Our site is marked by a phenylalanine, a flat, greasy ring set on a helix among polar and charged neighbours. It belongs to the target, cingulin from Lactococcus chungangensis, possibly just one domain of it, and the binder facing it was a nanobody.

Here is the target: MVNRDKSADERFQYNVKIQHHEQQMDEFSHDFCRYLEQLSRTRDTLRRNFESEMSLREESRDRNAKYDSALEETQYHFRQRLRLFDEQLETGEHLRHKAMHQLDDEREQLLKERNSLPWE

And here is the starting nanobody: EVQLVESGGGLVQAGGSLRLSCAASGSISSALAMGWYRQAPGKQRVVVASIFNSGSTDYSNSVKGRFTISRDNAKNTVYLQMNSLKPEDTAVYYCWLFTRSFNNYWGQGTQVTVSS

Modelled complex:
């Protein structure tokens, strides 16, 4: 007489679901990290463009008696924009962590359901 | 495909309150998180609040204690209760959603204007 796992079909279907979920988690993590890298590159480009503009404005300083006040206001606004990018990056990394944690909790639930199947 | 429709924006005096709603249509079963971004004139769009399917919420530091995000699953709607509004809260508020496949959906936005 052949002993057979009476839950074999259900266990296989859970294993398929778990495999698909793990692949989805990998793809999600990769895509989210790419998105954050794009934000970081945008921030770096903004910094480089601002540094170039400040160099050009410094070179023309002698022609404009009001130049110092305009320069201070421009630097203030630039620093505020950089802080917003830094907040976006920090919040994005936090969201990625929470999303991955929730996806992992869903994976663990599938494992628990599979492991609760009877063996007869 | 998911469509997001915001409502509840308007003009309010500083110290006042508004409640924003975002009704989702289409296949929301794949959603992982929903929330709100805002964009002030001349600024980039920034996160305000988020809510995950688990019920977990997050808020930007500038709105903590004043804004509350919540969800009504029966109506496929997410809400943003905005209390103690300040002129610096003036922005277009966008509902957003992302899925387990990292697909992002945005509403068209609703204007919130806070006068002093």
């Amino acid at each position: 007489m052949v002993n057979r796992d009476k839950s074999a079909d259900e266990r296989f279907q859970y294993n398929v679901k778990i495999q698909h979920h793990e692949q989805q988690m990998d793809e999600f993590s990769h895509d989210f990290c790419r998105y954050l890298e794009q934000l970081s590159r945008t921030r770096d480009t903004l910094r480089r463009n601002f540094e170039s503009e400040m160099s050009l404005r410094e070179e023309s300083r002698d022609r404009n008696a009001k130049y110092d006040s305009a320069l201070e206001e421009t630097q203030y606004h630039f620093r505020q924009r950089l802080r917003l990018f830094d907040e976006q990056l920090e919040t994005g990394e936090h969201l990625r962590h929470k999303a991955m944690h929730q996806l992992d909790d869903e994976r663990e639930q599938l494992l628990k359901e599979r492991n609760s199947l009877p063996w007869e | 495909e998911v469509q997001l429709v915001e409502s509840g924006g308007g003009l309010v005096q500083a110290g006042g309150s508004l409640r924003l709603s975002c009704a989702a249509s289409g296949s929301i079963s794949s959603a992982l998180a929903m929330g709100w971004y805002r964009q002030a004139p001349g600024k980039q769009r920034v996160v305000v609040a988020s809510i995950f399917n688990s019920g977990s919420t997050d808020y930007s530091n500038s709105v903590k204690g004043r804004f509350t995000i919540s969800r009504d699953n029966a109506k496929n709607t997410v809400y943003l209760q905005m209390n103690s509004l300040k002129p610096e809260d003036t922005a277009v508020y966008y509902c957003w959603l992302f899925t387990r496949s990292f697909n992002n959906y945005w509403g068209q936005g609703t204007q919130v204007t806070v006068s002093s």

Every structure and outcome here was computed, inferred from predictions of the interface, and none was measured. Numbering runs sequentially along each chain and follows no antibody scheme.

That ring was the target's Phe28. In the starting model, the binder's Leu32 in CDR1 and its Phe98 and Phe102 in CDR3 gathered around it, while CDR2 lay along the target's Leu95 to Gln102. Each round made one or two swaps in the best design so far, which I'll call the working design.

We began with L32F/R100D, and the predicted verdict was much worse binding. The binder's Leu32 had nestled against the target's Phe28, Ala99, Gln102 and Leu103, and its Arg100, in CDR3, had formed a salt bridge with the target's Glu106. Afterwards the nanobody could not be placed reliably. A ring may have crowded the first spot, or an acid may have repelled the glutamate; the pair didn't tell us which.

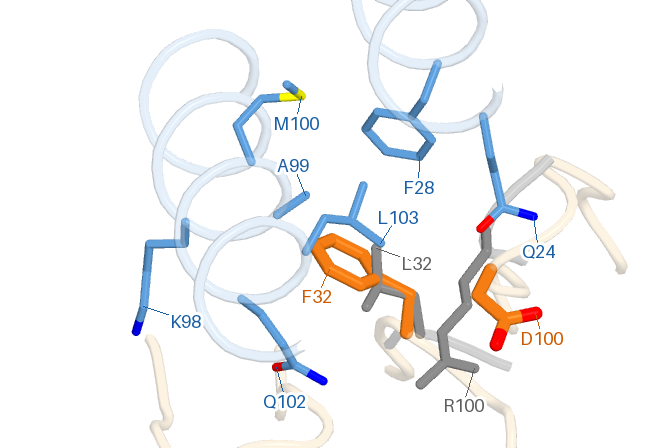
L32F/R100D is overlaid on the earlier pose near the target's Phe28, Ala99 and Leu103, with old side chains gray, new ones orange and target residues blue. Here and below, any dashes link polar atoms that lie close in one sampled model; the text counts only contacts that most of the models share.

For this binder, F52W was predicted to help. Phe52, in CDR2, had rested on the target's Leu95, Lys98, Ala99 and Gln102. Tryptophan kept the first three, while the binder's Phe98 lost touch with Ala99. The contacts alone didn't explain the gain, though a broader ring may cover that largely nonpolar patch better. Trp52 went into the working design.

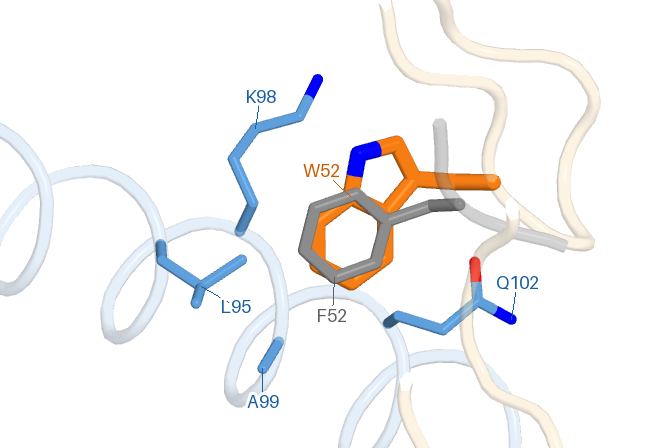
F52W is shown with the target's Leu95, Lys98, Ala99 and Gln102.

For the S54G/F102S variant, predicted binding deteriorated. In CDR2, glycine preserved the backbone hydrogen bond from position 54 to the target's Gln102. In CDR3, Phe102 had spanned the target's Phe28, Asp31, Phe32 and Tyr35, but serine reached only the two phenylalanines, and the binder's Leu32 slipped off Phe28. I'd suspect the missing ring, although a more flexible CDR2 could have contributed. We kept neither swap.

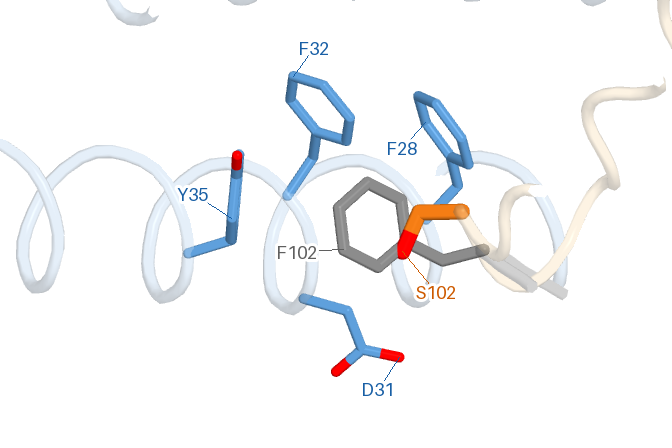
F102S is shown with the target's Phe28, Asp31, Phe32 and Tyr35.

The binder with S54L/F98M was expected to outbind the working design. Leu54 traded that backbone hydrogen bond for packing along the target's Gln102, Asp105 and Glu106. Met98 touched only Phe28, where the phenylalanine had by then also met the target's Phe32 and Leu95. Nearby, the binder's Asp58 settled against the target's Lys98 but lost a hydrogen bond to His94, and its Ser56 lost one to Lys98. Leucine's extra surface or methionine's flexibility might account for the gain. Both swaps were carried forward.

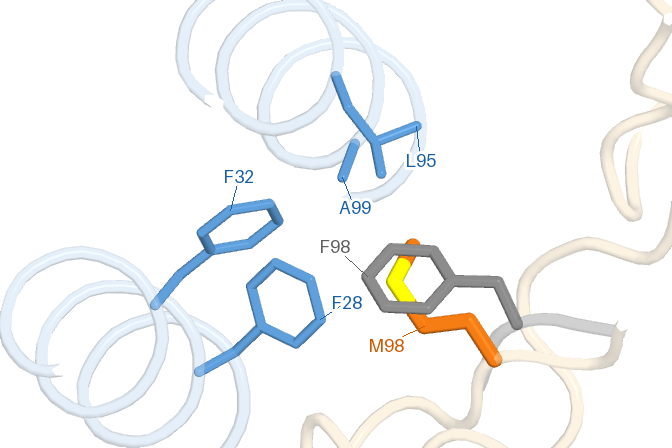
F98M is shown with the target's Phe28, Phe32, Leu95 and Ala99.

Then came R100N, flagged as probably far looser than the working design. Arginine had stretched past the target's Gln24 and Leu103 to pair with Glu106. With asparagine, no trustworthy complex emerged. A short, neutral amide presumably supplied neither the reach nor the charge, and Arg100 stayed.

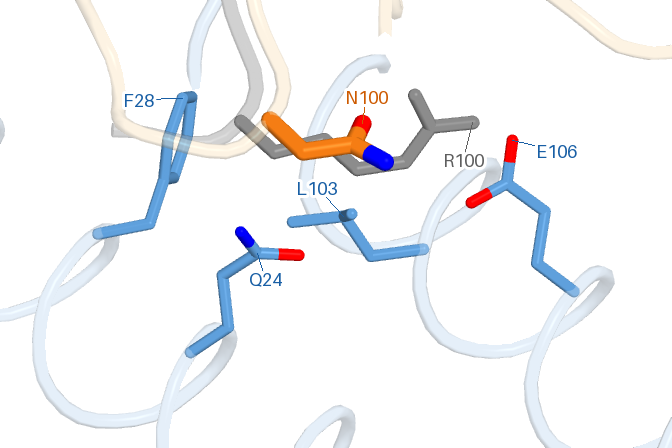
R100N is overlaid on the earlier pose beside the target's Gln24, Leu103 and Glu106.

We tried D58G, and the computed verdict was a loss. Asp58, in CDR2, had lain against the target's Lys98 and formed a salt bridge with it, whereas glycine made no lasting contact. The binder's framework Val47 picked up the target's Thr91, but its Trp96 let go of Leu95. Losing the charge pair was the likely cost, and the aspartate remained.

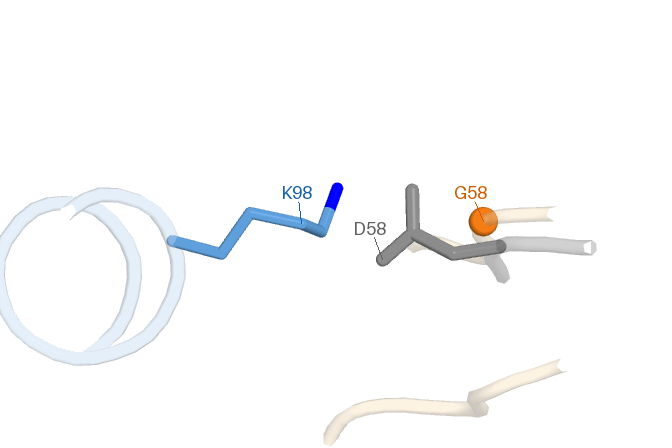
D58G is shown with the target's Lys98.

On D58V, the predicted verdict was much worse binding. The same bridge to the target's Lys98 was removed, and this time the model found no dependable way to dock the nanobody. Valine cannot answer a positive charge any more than glycine can, and its branched, greasy side chain may also have got in the lysine's way. We set it aside.

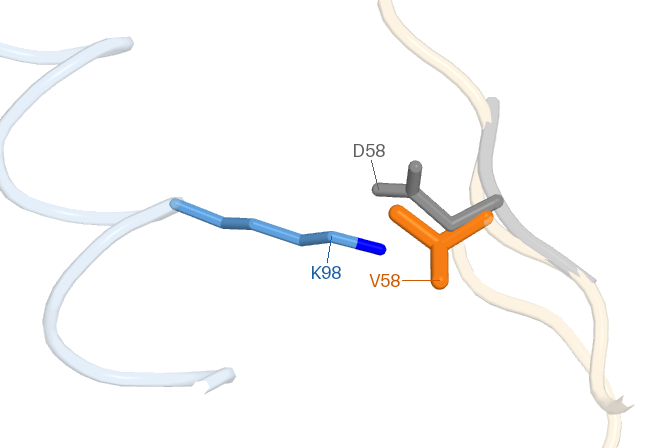
D58V is overlaid on the earlier pose beside the target's Lys98.

For this binder, N53Q/S56Y was predicted to hinder binding severely. Both CDR2 residues had only grazed the target, Asn53 at Gln102 and Glu106, and Ser56 at Gln102. With both enlarged, the binding arrangement became uncertain. Perhaps there was little spare room, since a light contact need not mean an empty space. I can't pin that on either swap, and both were dropped.

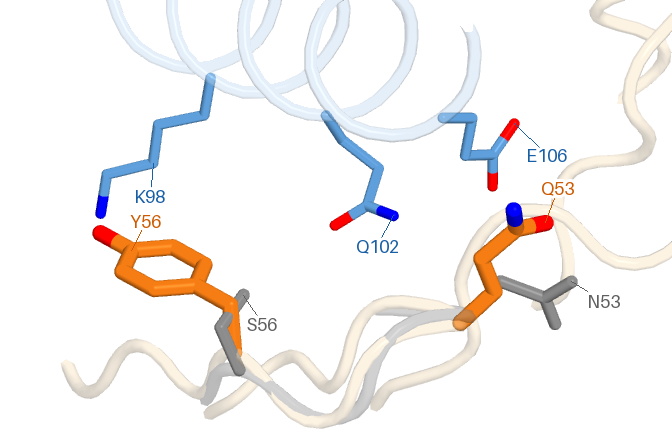
N53Q/S56Y is overlaid on the earlier pose near the target's Lys98, Gln102 and Glu106.

For the N53S variant, predicted binding improved. Where asparagine had merely brushed the target's Gln102 and Glu106, serine hydrogen-bonded to both. A hydroxyl can donate and accept hydrogen bonds, and on so short a side chain it apparently sat at a suitable distance from these two partners. Ser53 joined the working design.

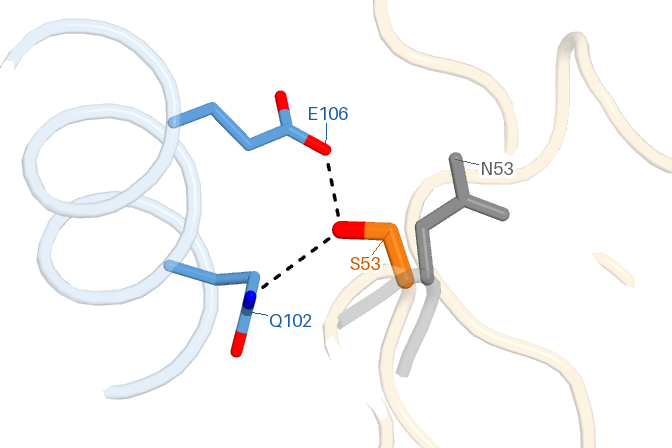
N53S is shown with the target's Gln102 and Glu106.

The binder with L32K was expected to fall far short of the working design. Leucine had been tucked among the target's Phe28, Ala99, Gln102 and Leu103, and with lysine there was no convincing complex. Burying a charge in such oily surroundings means stripping away its water with little in return, which probably explained the result. Leu32 stayed.

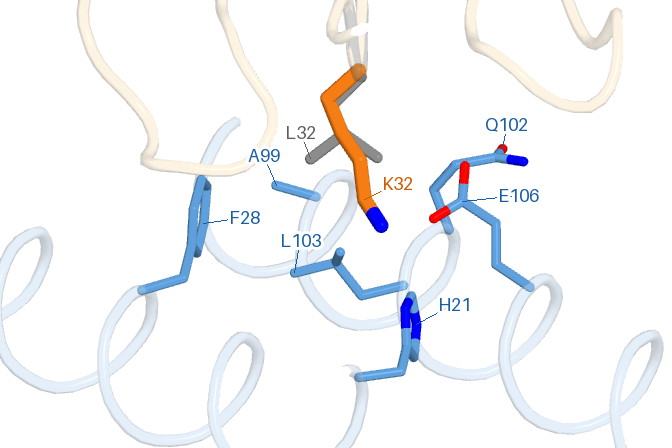
L32K is overlaid on the earlier pose among the target's Phe28, Ala99, Gln102 and Leu103.

Next was M98V, flagged as probably looser. The binder's methionine had leaned on the target's Phe28, and valine hardly reached it. Both are hydrophobic, so the difference seemed to be length and shape: valine branches close to the backbone and cannot extend toward the ring. We held on to Met98.

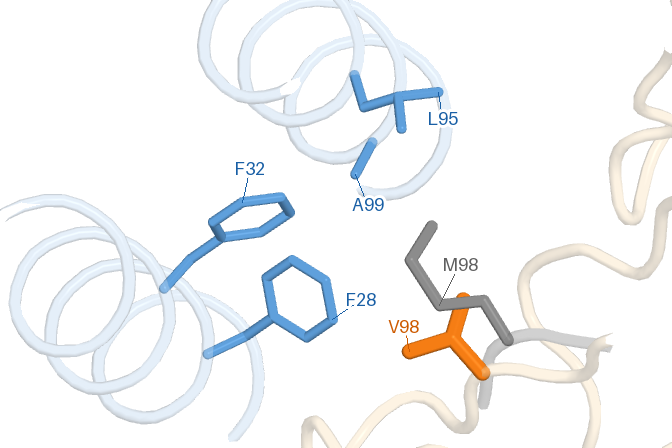
M98V is shown with the target's Phe28, Phe32, Leu95 and Ala99.

We tried M98D/T99R, and the computed verdict was a large loss. In CDR3, Met98 had pressed against the target's Phe28 while Thr99 only skimmed it. With both charged, the nanobody had no well-defined position. An aspartate is a poor partner for an aromatic face, and a bulky arginine might have disturbed the loop, so either could have been responsible. Neither was kept.

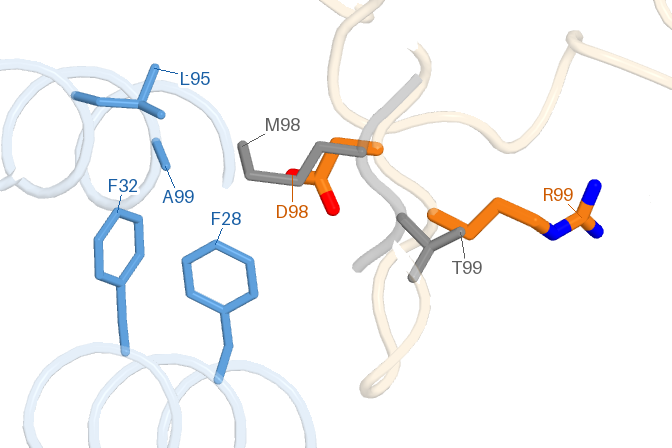
M98D/T99R is overlaid on the earlier pose near the target's Phe28, Phe32, Leu95 and Ala99.

On L54F/F102L, the predicted verdict was much worse binding. The binder's Leu54 had run along the target's Gln102, Asp105 and Glu106, and its Phe102 had covered Phe28, Asp31, Phe32 and Tyr35. Exchanging the two residue types left no credible docked structure. A rigid ring may have fitted badly on the polar stretch, or leucine may have underfilled the aromatic one. The working design stood.

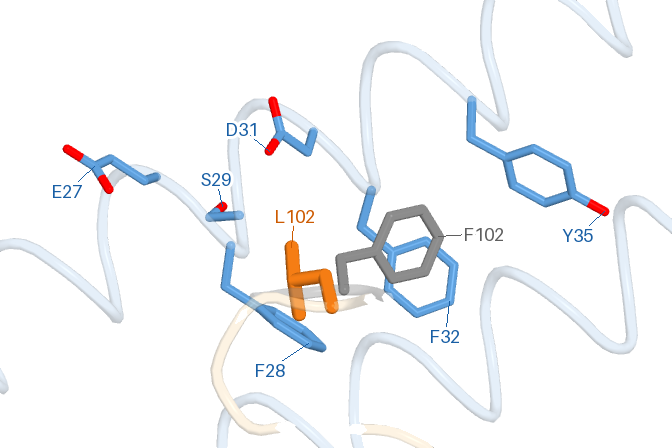
F102L is overlaid on the earlier pose near the target's Phe28, Asp31, Phe32 and Tyr35.

For this binder, R100S was predicted to hinder binding badly. Arginine's packing on the target's Gln24, Leu103 and Glu106, and its salt bridge to the last, gave way to a complex the model couldn't resolve. Serine, like asparagine and aspartate before it, is short and lacks a positive charge, so these rounds couldn't separate length from charge. We kept Arg100.

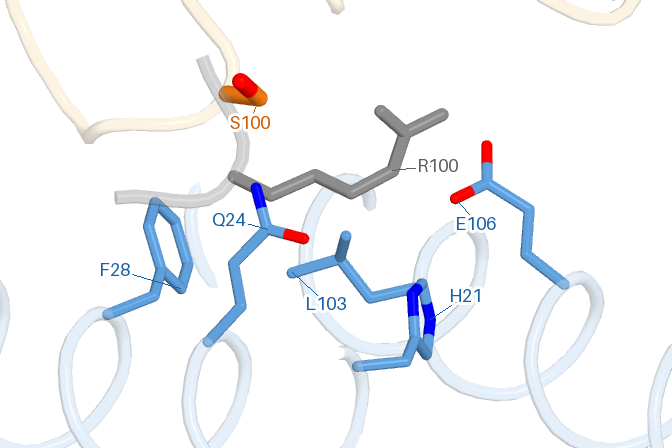
R100S is overlaid on the earlier pose beside the target's Gln24, Leu103 and Glu106.

For the L32R variant, predicted binding deteriorated sharply. Leucine's snug contact with the target's Phe28, Ala99, Gln102 and Leu103 was again replaced by an uncertain placement, even with the acidic Glu106 nearby. Alongside lysine and the earlier paired phenylalanine swap, this suggested a pocket suited to something both nonpolar and modest in size. Leucine remained.

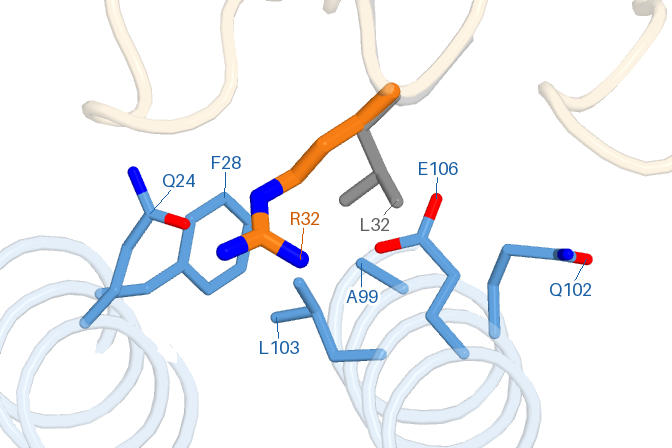
L32R is overlaid on the earlier pose near the target's Phe28, Ala99, Leu103 and Glu106.

The binder with F102V was expected to underperform the working design. Valine still touched the target's Phe28 and Phe32 but gave up Asp31 and Tyr35, just as serine had. The binder's Met98 gained a contact with the target's Leu95, evidently too little to compensate. Here the swap stood alone, supporting the idea that this patch favors a broad ring. Phe102 stayed.

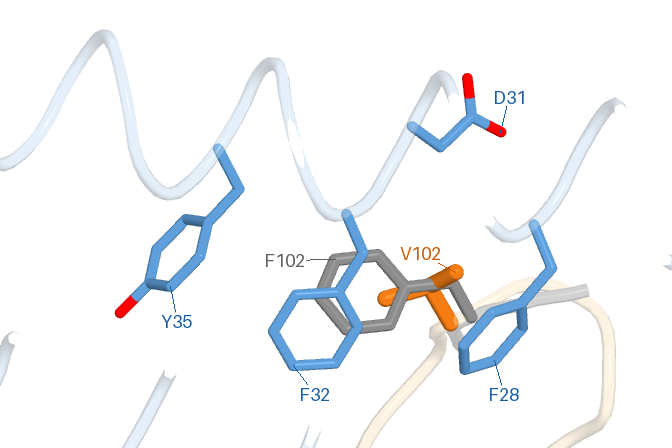
F102V is shown with the target's Phe28, Asp31, Phe32 and Tyr35.

That left F52W/N53S/S54L/F98M as the best design overall, with a confidently modelled interface and far better predicted binding than the start.

Here is its sequence: EVQLVESGGGLVQAGGSLRLSCAASGSISSALAMGWYRQAPGKQRVVVASIWSLGSTDYSNSVKGRFTISRDNAKNTVYLQMNSLKPEDTAVYYCWLMTRSFNNYWGQGTQVTVSS

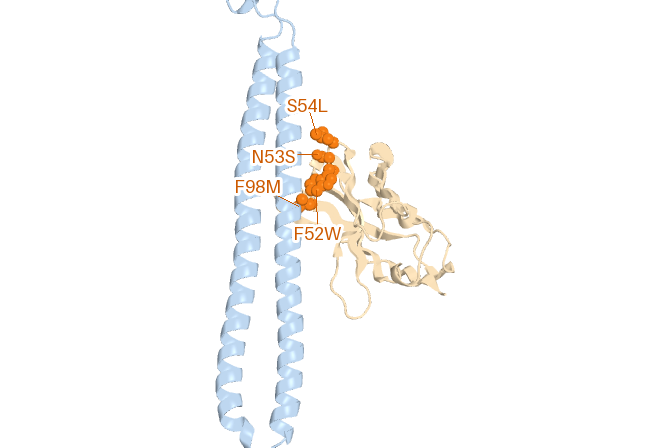
The whole final complex is shown with the target pale blue, the binder pale orange and the side chains that differ from the start as orange spheres.

So what does this target want from a binder? The predictions favor a hydrophobic cluster around its Phe28: a compact leucine at binder position 32, a long nonpolar side chain such as methionine at 98, and phenylalanine at 102 reaching across to the target's Tyr35. They also favor two salt bridges, from the binder's Arg100 to the target's Glu106 and from the binder's Asp58 to the target's Lys98.

In CDR2, they favor a broad tryptophan at 52 over the target's Leu95 and Ala99, and a small serine at 53 to hydrogen-bond with the target's Gln102 and Glu106. Leucine at 54 belongs to the favored combination, though its gain was never separated from that of Met98.

They argue against a positive charge at binder position 32, shorter side chains at 98 and 102, giving up either salt bridge, and enlarging 53 and 56 together.